The surface this binder covers on its target, 1,4-alpha-D-glucan glucanohydrolase from Actinomycetes, combines a largely greasy helix, neighbouring strands, and loops that carry several acidic residues. The two chains are numbered along the sequences shown here.

Target sequence: MASVIANMVGFHNSVGGTSVTDWWDNGNDAIAFGRGDKGYLILNDEGSALSGRSFHTSLPAGVYCDVFHGDYSPGGCTGPTYTVDSSGWFRADVAPQDGLALHAGAKVS

Starting binder: DSRVFYLIKKDGTVVPYRTKKKSSKLAEALKEFLEKVGEKYSEDDVLTILIETKNGKTLPIDDPEALDQ

Modelled complex:
């Protein structure tokens, strides 16, 4: 919890001044959205996972650390990574009552 | 029931908010929260925002609307 909060302060700092983009929700208790070309956040408050779901983003193509479940340091992630393709898409599983966060400050490639 | 959010300010202040609608959908609850806190606080004052999940877990989120709009 505390380390995720610290990581999300980093997310907040990376996305400052950007507008909301690439909004998605399932009409219920799962939402996702981007902040300009600087971040993408998923929040799943359903009782079941979002499984193998593709999300469209405005993030530059590359490999990002999921700062909800690990830390970024230059050259690596301690947790999961996600690859955003050249069209801005990535695929993820998001557990129940959990989230996923990618941002420009936690890009490893 | 209703949803609970916490605004964590950079000075360490914790501002709890409980939505007025019971069983609000997540997007609607978040919109209510952001409209309320946007009346009083700027993005520069915010350290982070937390949401309480249905099973009582606390997750950090960022503001999807510009508080500085």

On the target, the helical part of the site includes V4, I5, M8, V9, F11 and H12. The strands offer I31, F33, R35, L41 and L43, and D29 and D45 supply negative charge. The binder meets this surface with its first helix, its third and fourth strands and the loops around them. Structures and binding outcomes alike are computed here; none has been measured in a laboratory. The starting design is the first running best.

What is the expected affinity change for the D62->Y, D63->Y mutant?

Result: None to speak of; the model ranks it about level with the start, which stays the running best. Both residues sit in a binder loop. D62 packs on the target's F11 and H12, hydrogen-bonds to H12 and forms a salt bridge with R35. Y62 gives all that up for slight contact with F33 and L41. At 63, the backbone hydrogen bond to R35 survives the substitution. The contacts don't explain why losing D62's charge pairing costs so little.

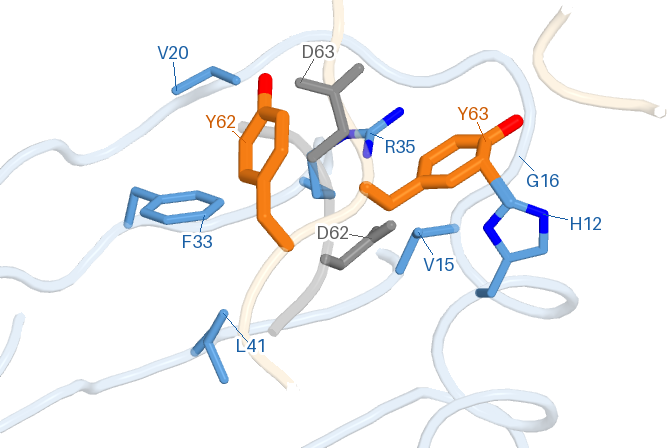
D62->Y and D63->Y, with the old side chains in gray, the new ones in orange and target residues including H12, F33, R35 and L41 in blue. The close-ups each come from a single predicted structure, whose polar contacts are dashed; only those that persist from model to model count as bonds in the text.

Suppose someone swapped in L26->P and K57->G. Would that be an upgrade for binding?

Result: No, a large predicted downgrade, so the start remains the running best. L26, on the binder's first helix, makes backbone hydrogen bonds to the target's N28 and D29 and packs on D29 and I31. K57, on strand 4, packs on Q97 and hydrogen-bonds to its backbone. The model finds no dependable placement for the mutant, so its new contacts can't be read. Proline has no backbone N-H to offer, which may disturb the pairing at 26, but the two substitutions aren't separated.

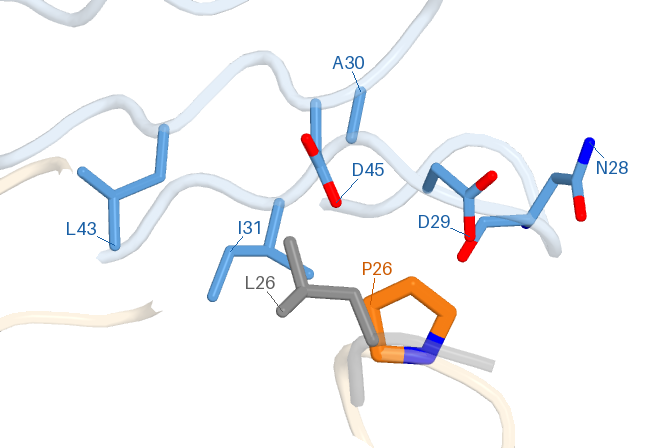
L26->P beside target residues N28, D29, I31, L43 and D45.

Is the pair L59->N and I61->Y harmful or helpful to the complex with the target?

Result: Harmful, and by a wide margin in the prediction; the start is still the running best. Both residues are on the binder's strand 4. L59 packs on the target's F68 and D98, while I61 packs on L41 and L43. Again the mutant has no reliable pose from which to read replacement contacts. Polar asparagine is probably a poor stand-in for leucine against F68, though tyrosine at 61 could share the blame.

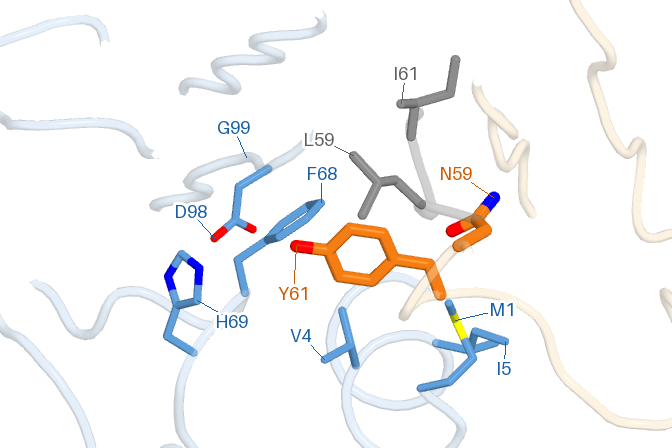
L59->N and I61->Y, laid onto the earlier design's pose, near target residues V4, I5, F68 and D98.

Is binding to the target worse or better with L26->I and D63->Y?

Result: Better, by a large predicted margin, and this mutant becomes the running best. I26 keeps the helix's backbone hydrogen bonds to the target's N28 and D29 and its packing on D29 and I31, and adds L43. Y63 loses the backbone bond to R35 but packs on H12. Nearby, A27 now packs on W23 and E43 gains a backbone hydrogen bond to H12, while D62 lets go of H12. Extra greasy and aromatic contact may help, but the gain belongs to the pair.

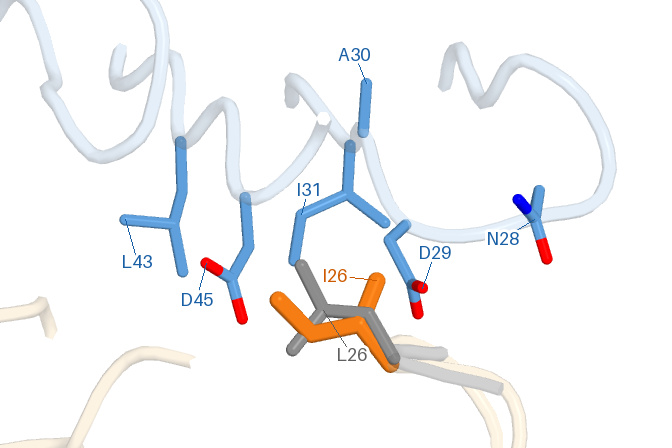
L26->I beside target residues N28, D29, I31, L43 and D45.

I'd be much obliged if you could tell me whether K25->Q with L30->M improves the affinity of this binder for the target.

Result: No, predicted affinity drops, and the running best is unchanged. K25, in the loop before the first helix, packs on the target's G27 and N28 and hydrogen-bonds to G27's backbone. L30, on that helix, only grazes I31 and F33. In the mutant neither position holds a lasting contact, and the whole pose shifts. I26 loses its backbone bonds to N28 and D29, which new contacts from K22 and S23 seem not to repay. Which substitution starts the shift is unresolved.

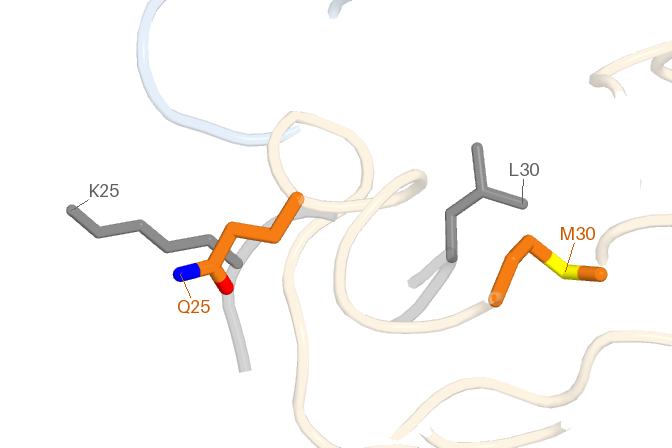
K25->Q and L30->M, with the old binder laid onto the new pose and no target residue close enough to be drawn.

What happens to binding in the E43->K, L59->I mutant?

Result: It likely goes down, so the running best stays put. E43, in a binder loop, forms a salt bridge with the target's R35, packs on H12 and makes a backbone hydrogen bond to it. K43 keeps no steady contact. On strand 4, I59 still packs on L43, F68 and D98, just as L59 does. Putting a positive charge near positive R35 is a likely cause of the loss, although the paired design doesn't prove it.

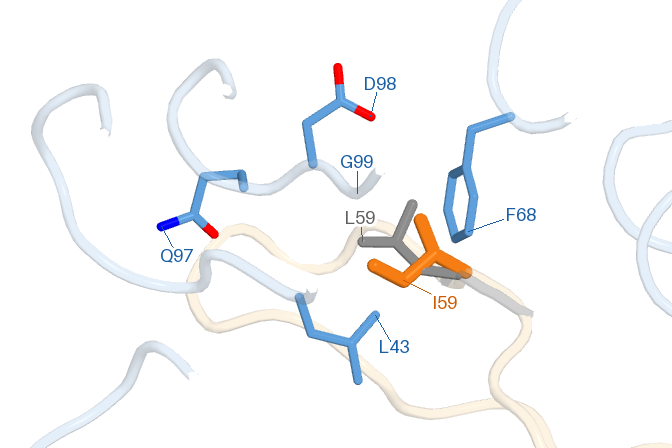
L59->I beside target residues L43, F68, Q97 and D98.

What is the expected affinity change for the I26->L, T48->Y mutant?

Result: An increase, of plain size, and the mutant becomes the running best. L26 restores the starting residue and keeps every contact I26 has: the backbone bonds to the target's N28 and D29, and packing on D29, I31 and L43. On strand 3, T48 hardly meets I5 and M8, whereas Y48 packs on I5 and V9. A large aromatic ring plausibly suits this greasy helix better than small threonine, but credit still belongs to the pair.

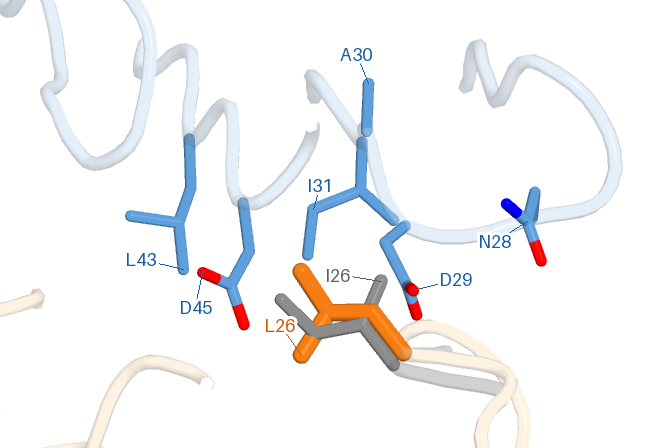
I26->L beside target residues N28, D29, I31, L43 and D45.

Suppose someone swapped in E43->I and K54->N. Would that be an upgrade for binding?

Result: No, a predicted downgrade, and the running best carries on. I43 still packs on the target's H12 but loses the salt bridge with R35 and the hydrogen bonds to H12 and to G17's backbone. In the loop after strand 3, N54 hydrogen-bonds to D29 and D45 but gives up K54's salt bridge with D29. Both substitutions remove a charge that has an opposite partner on the target, a likely reason for the drop; their shares can't be told apart.

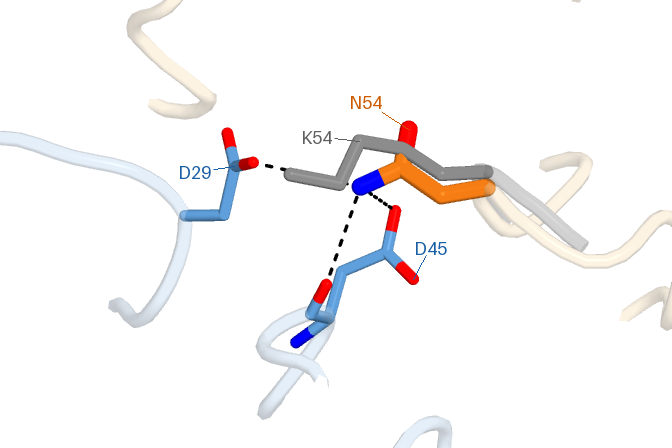
K54->N beside target residues D29 and D45.

Is the combination of P60->M and P64->D harmful or helpful to the complex with the target?

Result: Harmful, with a large predicted loss, so the running best holds. P60, on strand 4, packs on the target's V4, I5 and M8; M60 keeps I5 and M8 but drops V4. P64, in the loop beyond, packs on V20 and R35; D64 swaps that for a salt bridge with R35. Elsewhere, L26 loses L43 and E43 loses its backbone bond to H12. The new charge pair apparently doesn't make up for the lost packing, though the size of the fall isn't fully explained.

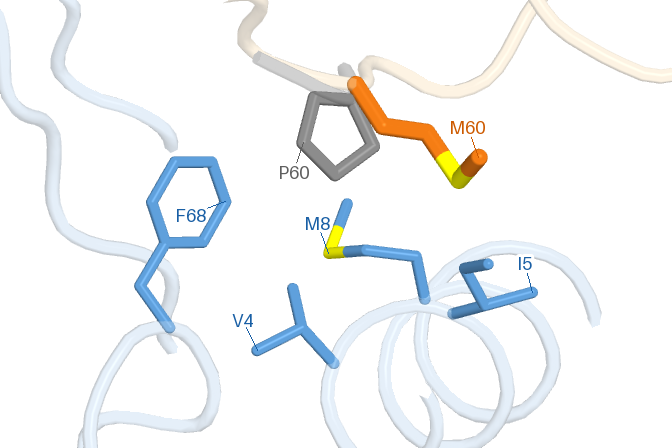
P60->M beside target residues V4, I5, M8 and F68.

Is binding to the target worse or better with L30->D and I61->V?

Result: Worse, according to the model, and the running best is kept. On the first helix, L30 only brushes the target's I31 and F33, while D30 packs on W23 and I31. On strand 4, I61 packs on L41 and V61 on L43 instead. A27 also exchanges W23 for D25, G27 and N28. Contact isn't simply lost, so quality may matter more than quantity: charged aspartate is a doubtful neighbour for greasy W23 and I31.

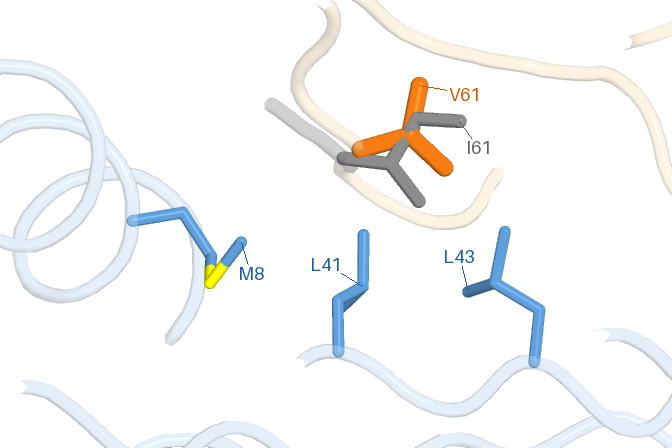
I61->V beside target residues M8, L41 and L43.

I'd be much obliged if you could tell me whether T53->H together with L59->S improves the affinity of this binder for the target.

Result: No, predicted affinity drops a long way, and the running best stands. On strand 3, H53 keeps T53's packing on the target's D45 and Q97, and adds L43 and a hydrogen bond to D45. On strand 4, S59 keeps F68 but loses L43 and D98. K57 gains a salt bridge with D98, while K54 stops packing on D29. Small, polar serine probably fills leucine's greasy place poorly, though histidine's part isn't isolated.

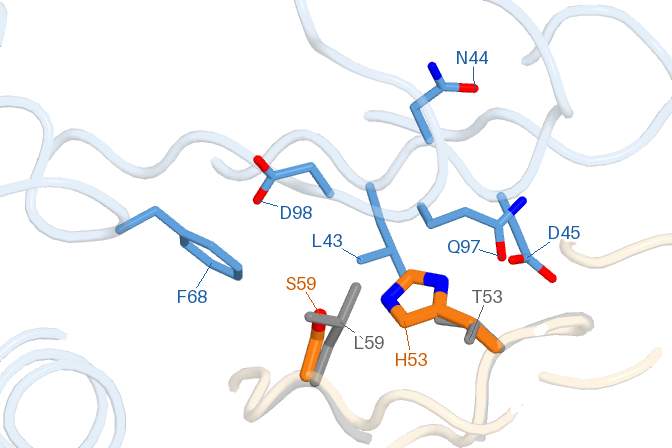
T53->H and L59->S beside target residues L43, D45, F68, Q97 and D98.

What happens to binding in the S2->P, L26->T mutant?

Result: It likely stays put, and the running best isn't replaced. Near the start of the binder chain, neither S2 nor P2 has a steady target contact. On the first helix, T26 keeps the backbone bonds to the target's N28 and D29 and the packing on D29 and I31. It loses L43 but adds a side-chain hydrogen bond to D29. That polar gain may offset the lost greasy contact.

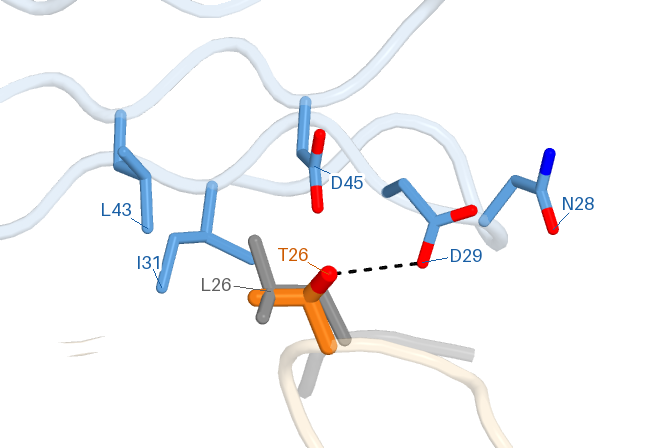
L26->T beside target residues N28, D29, I31, L43 and D45.

What is the expected affinity change for the Y48->I, N55->D mutant?

Result: A decrease, so the running best remains. On strand 3, Y48 packs on the target's I5 and V9, and I48 on M8 and V9. In the next loop, D55 keeps N55's packing on Q97 and adds a backbone hydrogen bond to it. Isoleucine is greasy enough for this helix but lacks tyrosine's size and aromatic ring, which may be the cost. The contacts leave the role of D55 open.

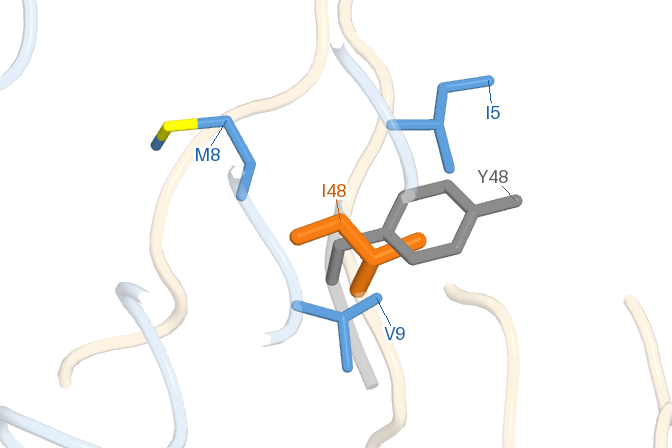
Y48->I beside target residues I5, M8 and V9.

Suppose someone swapped in L26->K and E43->D. Would that be an upgrade for binding?

Result: No, a large predicted downgrade, and the running best survives. K26 keeps the backbone bonds to the target's N28 and D29 and gains a salt bridge with D45, but loses L43. Meanwhile the binder's R3 loses its salt bridges with D29 and D45. D43 keeps E43's salt bridge with R35 and its hydrogen bonds, but no longer packs on H12. The new lysine perhaps competes with R3 for the same acidic patch, gaining little overall.

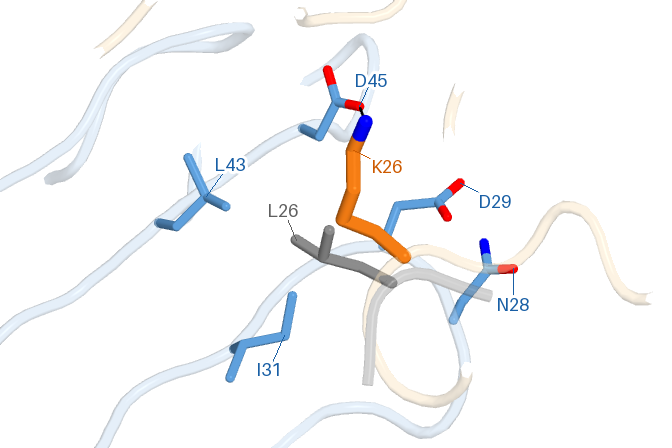
L26->K beside target residues N28, D29, I31, L43 and D45.

Is the pair L26->N and Y48->V harmful or helpful to the complex with the target?

Result: Harmful, again with a large predicted loss; the running best is unchanged. N26 loses both of L26's backbone hydrogen bonds, to the target's N28 and D29, along with packing on I31 and L43. Its side chain hydrogen-bonds to D29's backbone instead. V48 only skims I5, M8 and V9, where Y48 packs firmly on I5 and V9. A polar residue at 26 and a smaller one at 48 both plausibly weaken greasy contact, and the pair can't be split.

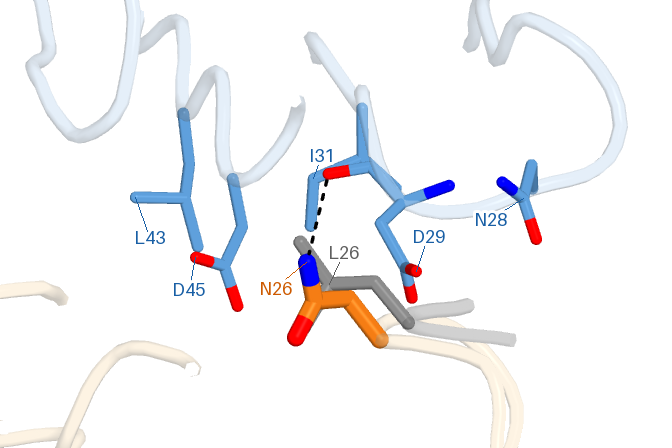
L26->N beside target residues N28, D29, I31, L43 and D45.

Is binding to the target worse or better with S24->D and I61->A?

Result: Better, by a plain predicted margin, and this mutant becomes the running best. In the loop before the first helix, S24 hardly touches the target's N28 and D29, and D24 just grazes D29. On strand 4, I61 packs on L41, while A61 makes only light contact with M8, L41 and L43. L59 gains Q97 and P60 gains F68, but L26 loses L43. These mixed changes don't clearly explain the improvement.

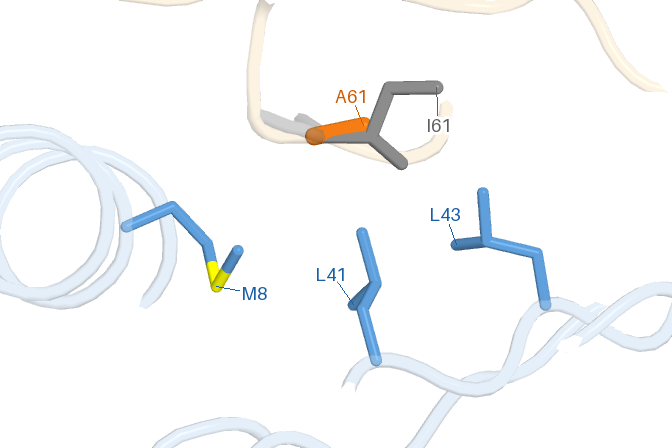
I61->A beside target residues M8, L41 and L43.

I'd be much obliged if you could tell me whether A27->D with A61->D improves the affinity of this binder for the target.

Result: No, predicted affinity drops, and the running best stays. On the first helix, A27 packs on the target's D25; D27 packs on W23 but sits close to D25 with the same negative charge. On strand 4, D61 packs on L43. Elsewhere L59 loses F68 and D62 loses its hydrogen bond to H12. Repulsion between D27 and D25 is a likely contributor, while D61's share remains unknown.

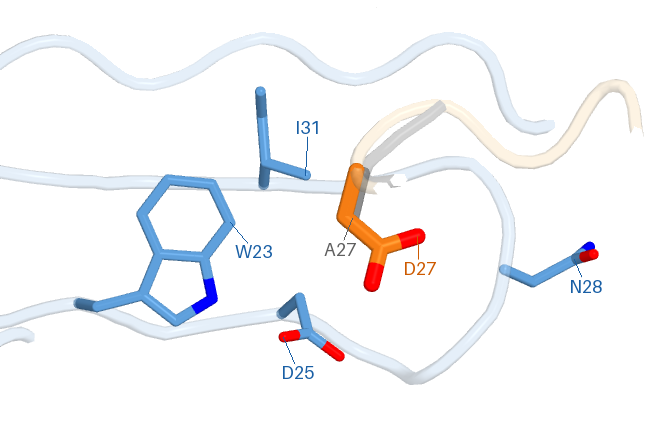
A27->D beside target residues W23, D25, N28 and I31.

What happens to binding in the E43->Q, N55->K mutant?

Result: It likely goes down, and the running best is retained. Q43 only brushes the target's H12 and R35, losing E43's salt bridge with R35 and its hydrogen bonds to H12 and to G17's backbone. K55 still packs on Q97, as N55 does, and K57 gains contacts there too. Glutamine is close to glutamate in size but has no charge for R35, which probably matters here.

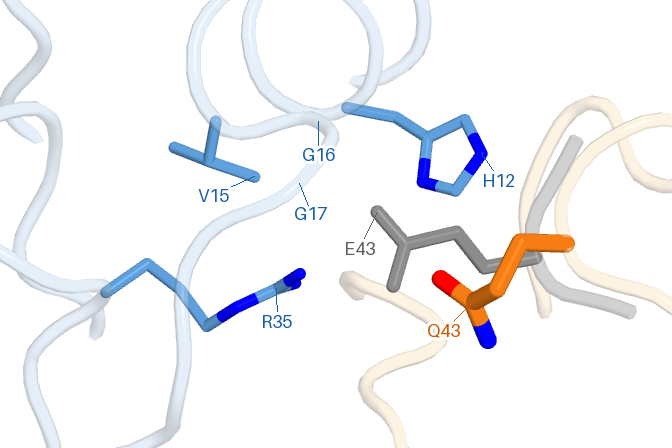
E43->Q beside target residues H12, G16, G17 and R35.

The overall best is therefore the S24->D, I61->A mutant, which also carries Y48 and Y63 from earlier rounds. Position 26 is leucine, as at the start. The model ranks this design far above the starting one.

Final binder: DSRVFYLIKKDGTVVPYRTKKKSDKLAEALKEFLEKVGEKYSEDDVLYILIETKNGKTLPADYPEALDQ

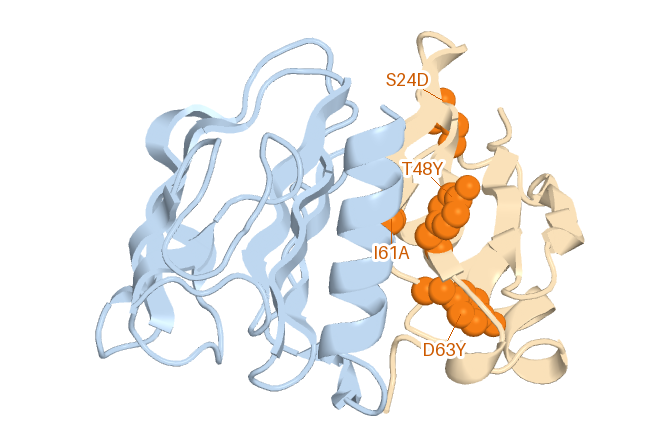
The whole final complex, with the target in pale blue, the binder in pale orange and the side chains that differ from the start as orange spheres.

What does this target want from a binder? The predictions favor glutamate at 43, facing R35 and H12: lysine, isoleucine, glutamine and aspartate there all appear in weaker mutants, though always with a partner substitution. At 26 they favor a residue that keeps the backbone bonds to N28 and D29. Leucine, isoleucine and threonine all do so in mutants that hold level or improve, while proline, lysine and asparagine appear in large losses. Keeping the bonds isn't sufficient, since lysine keeps them too.

Against the greasy helix and F68, the predictions favor tyrosine at 48, leucine at 59 and proline at 60. Asparagine or serine at 59 comes with large losses; isoleucine keeps the contacts, but its own effect is untested. Positive R3 and K54 suit the acidic D29 and D45, and small A27 looks safer than an aspartate beside D25. Position 61 stays puzzling: alanine arrives with a gain, while tyrosine, valine and aspartate arrive with losses, and contacts don't say why. The things to avoid, then, are lost charge pairs, like charges placed together and polar side chains in greasy spots, with the reminder that paired substitutions leave each one's own share uncertain.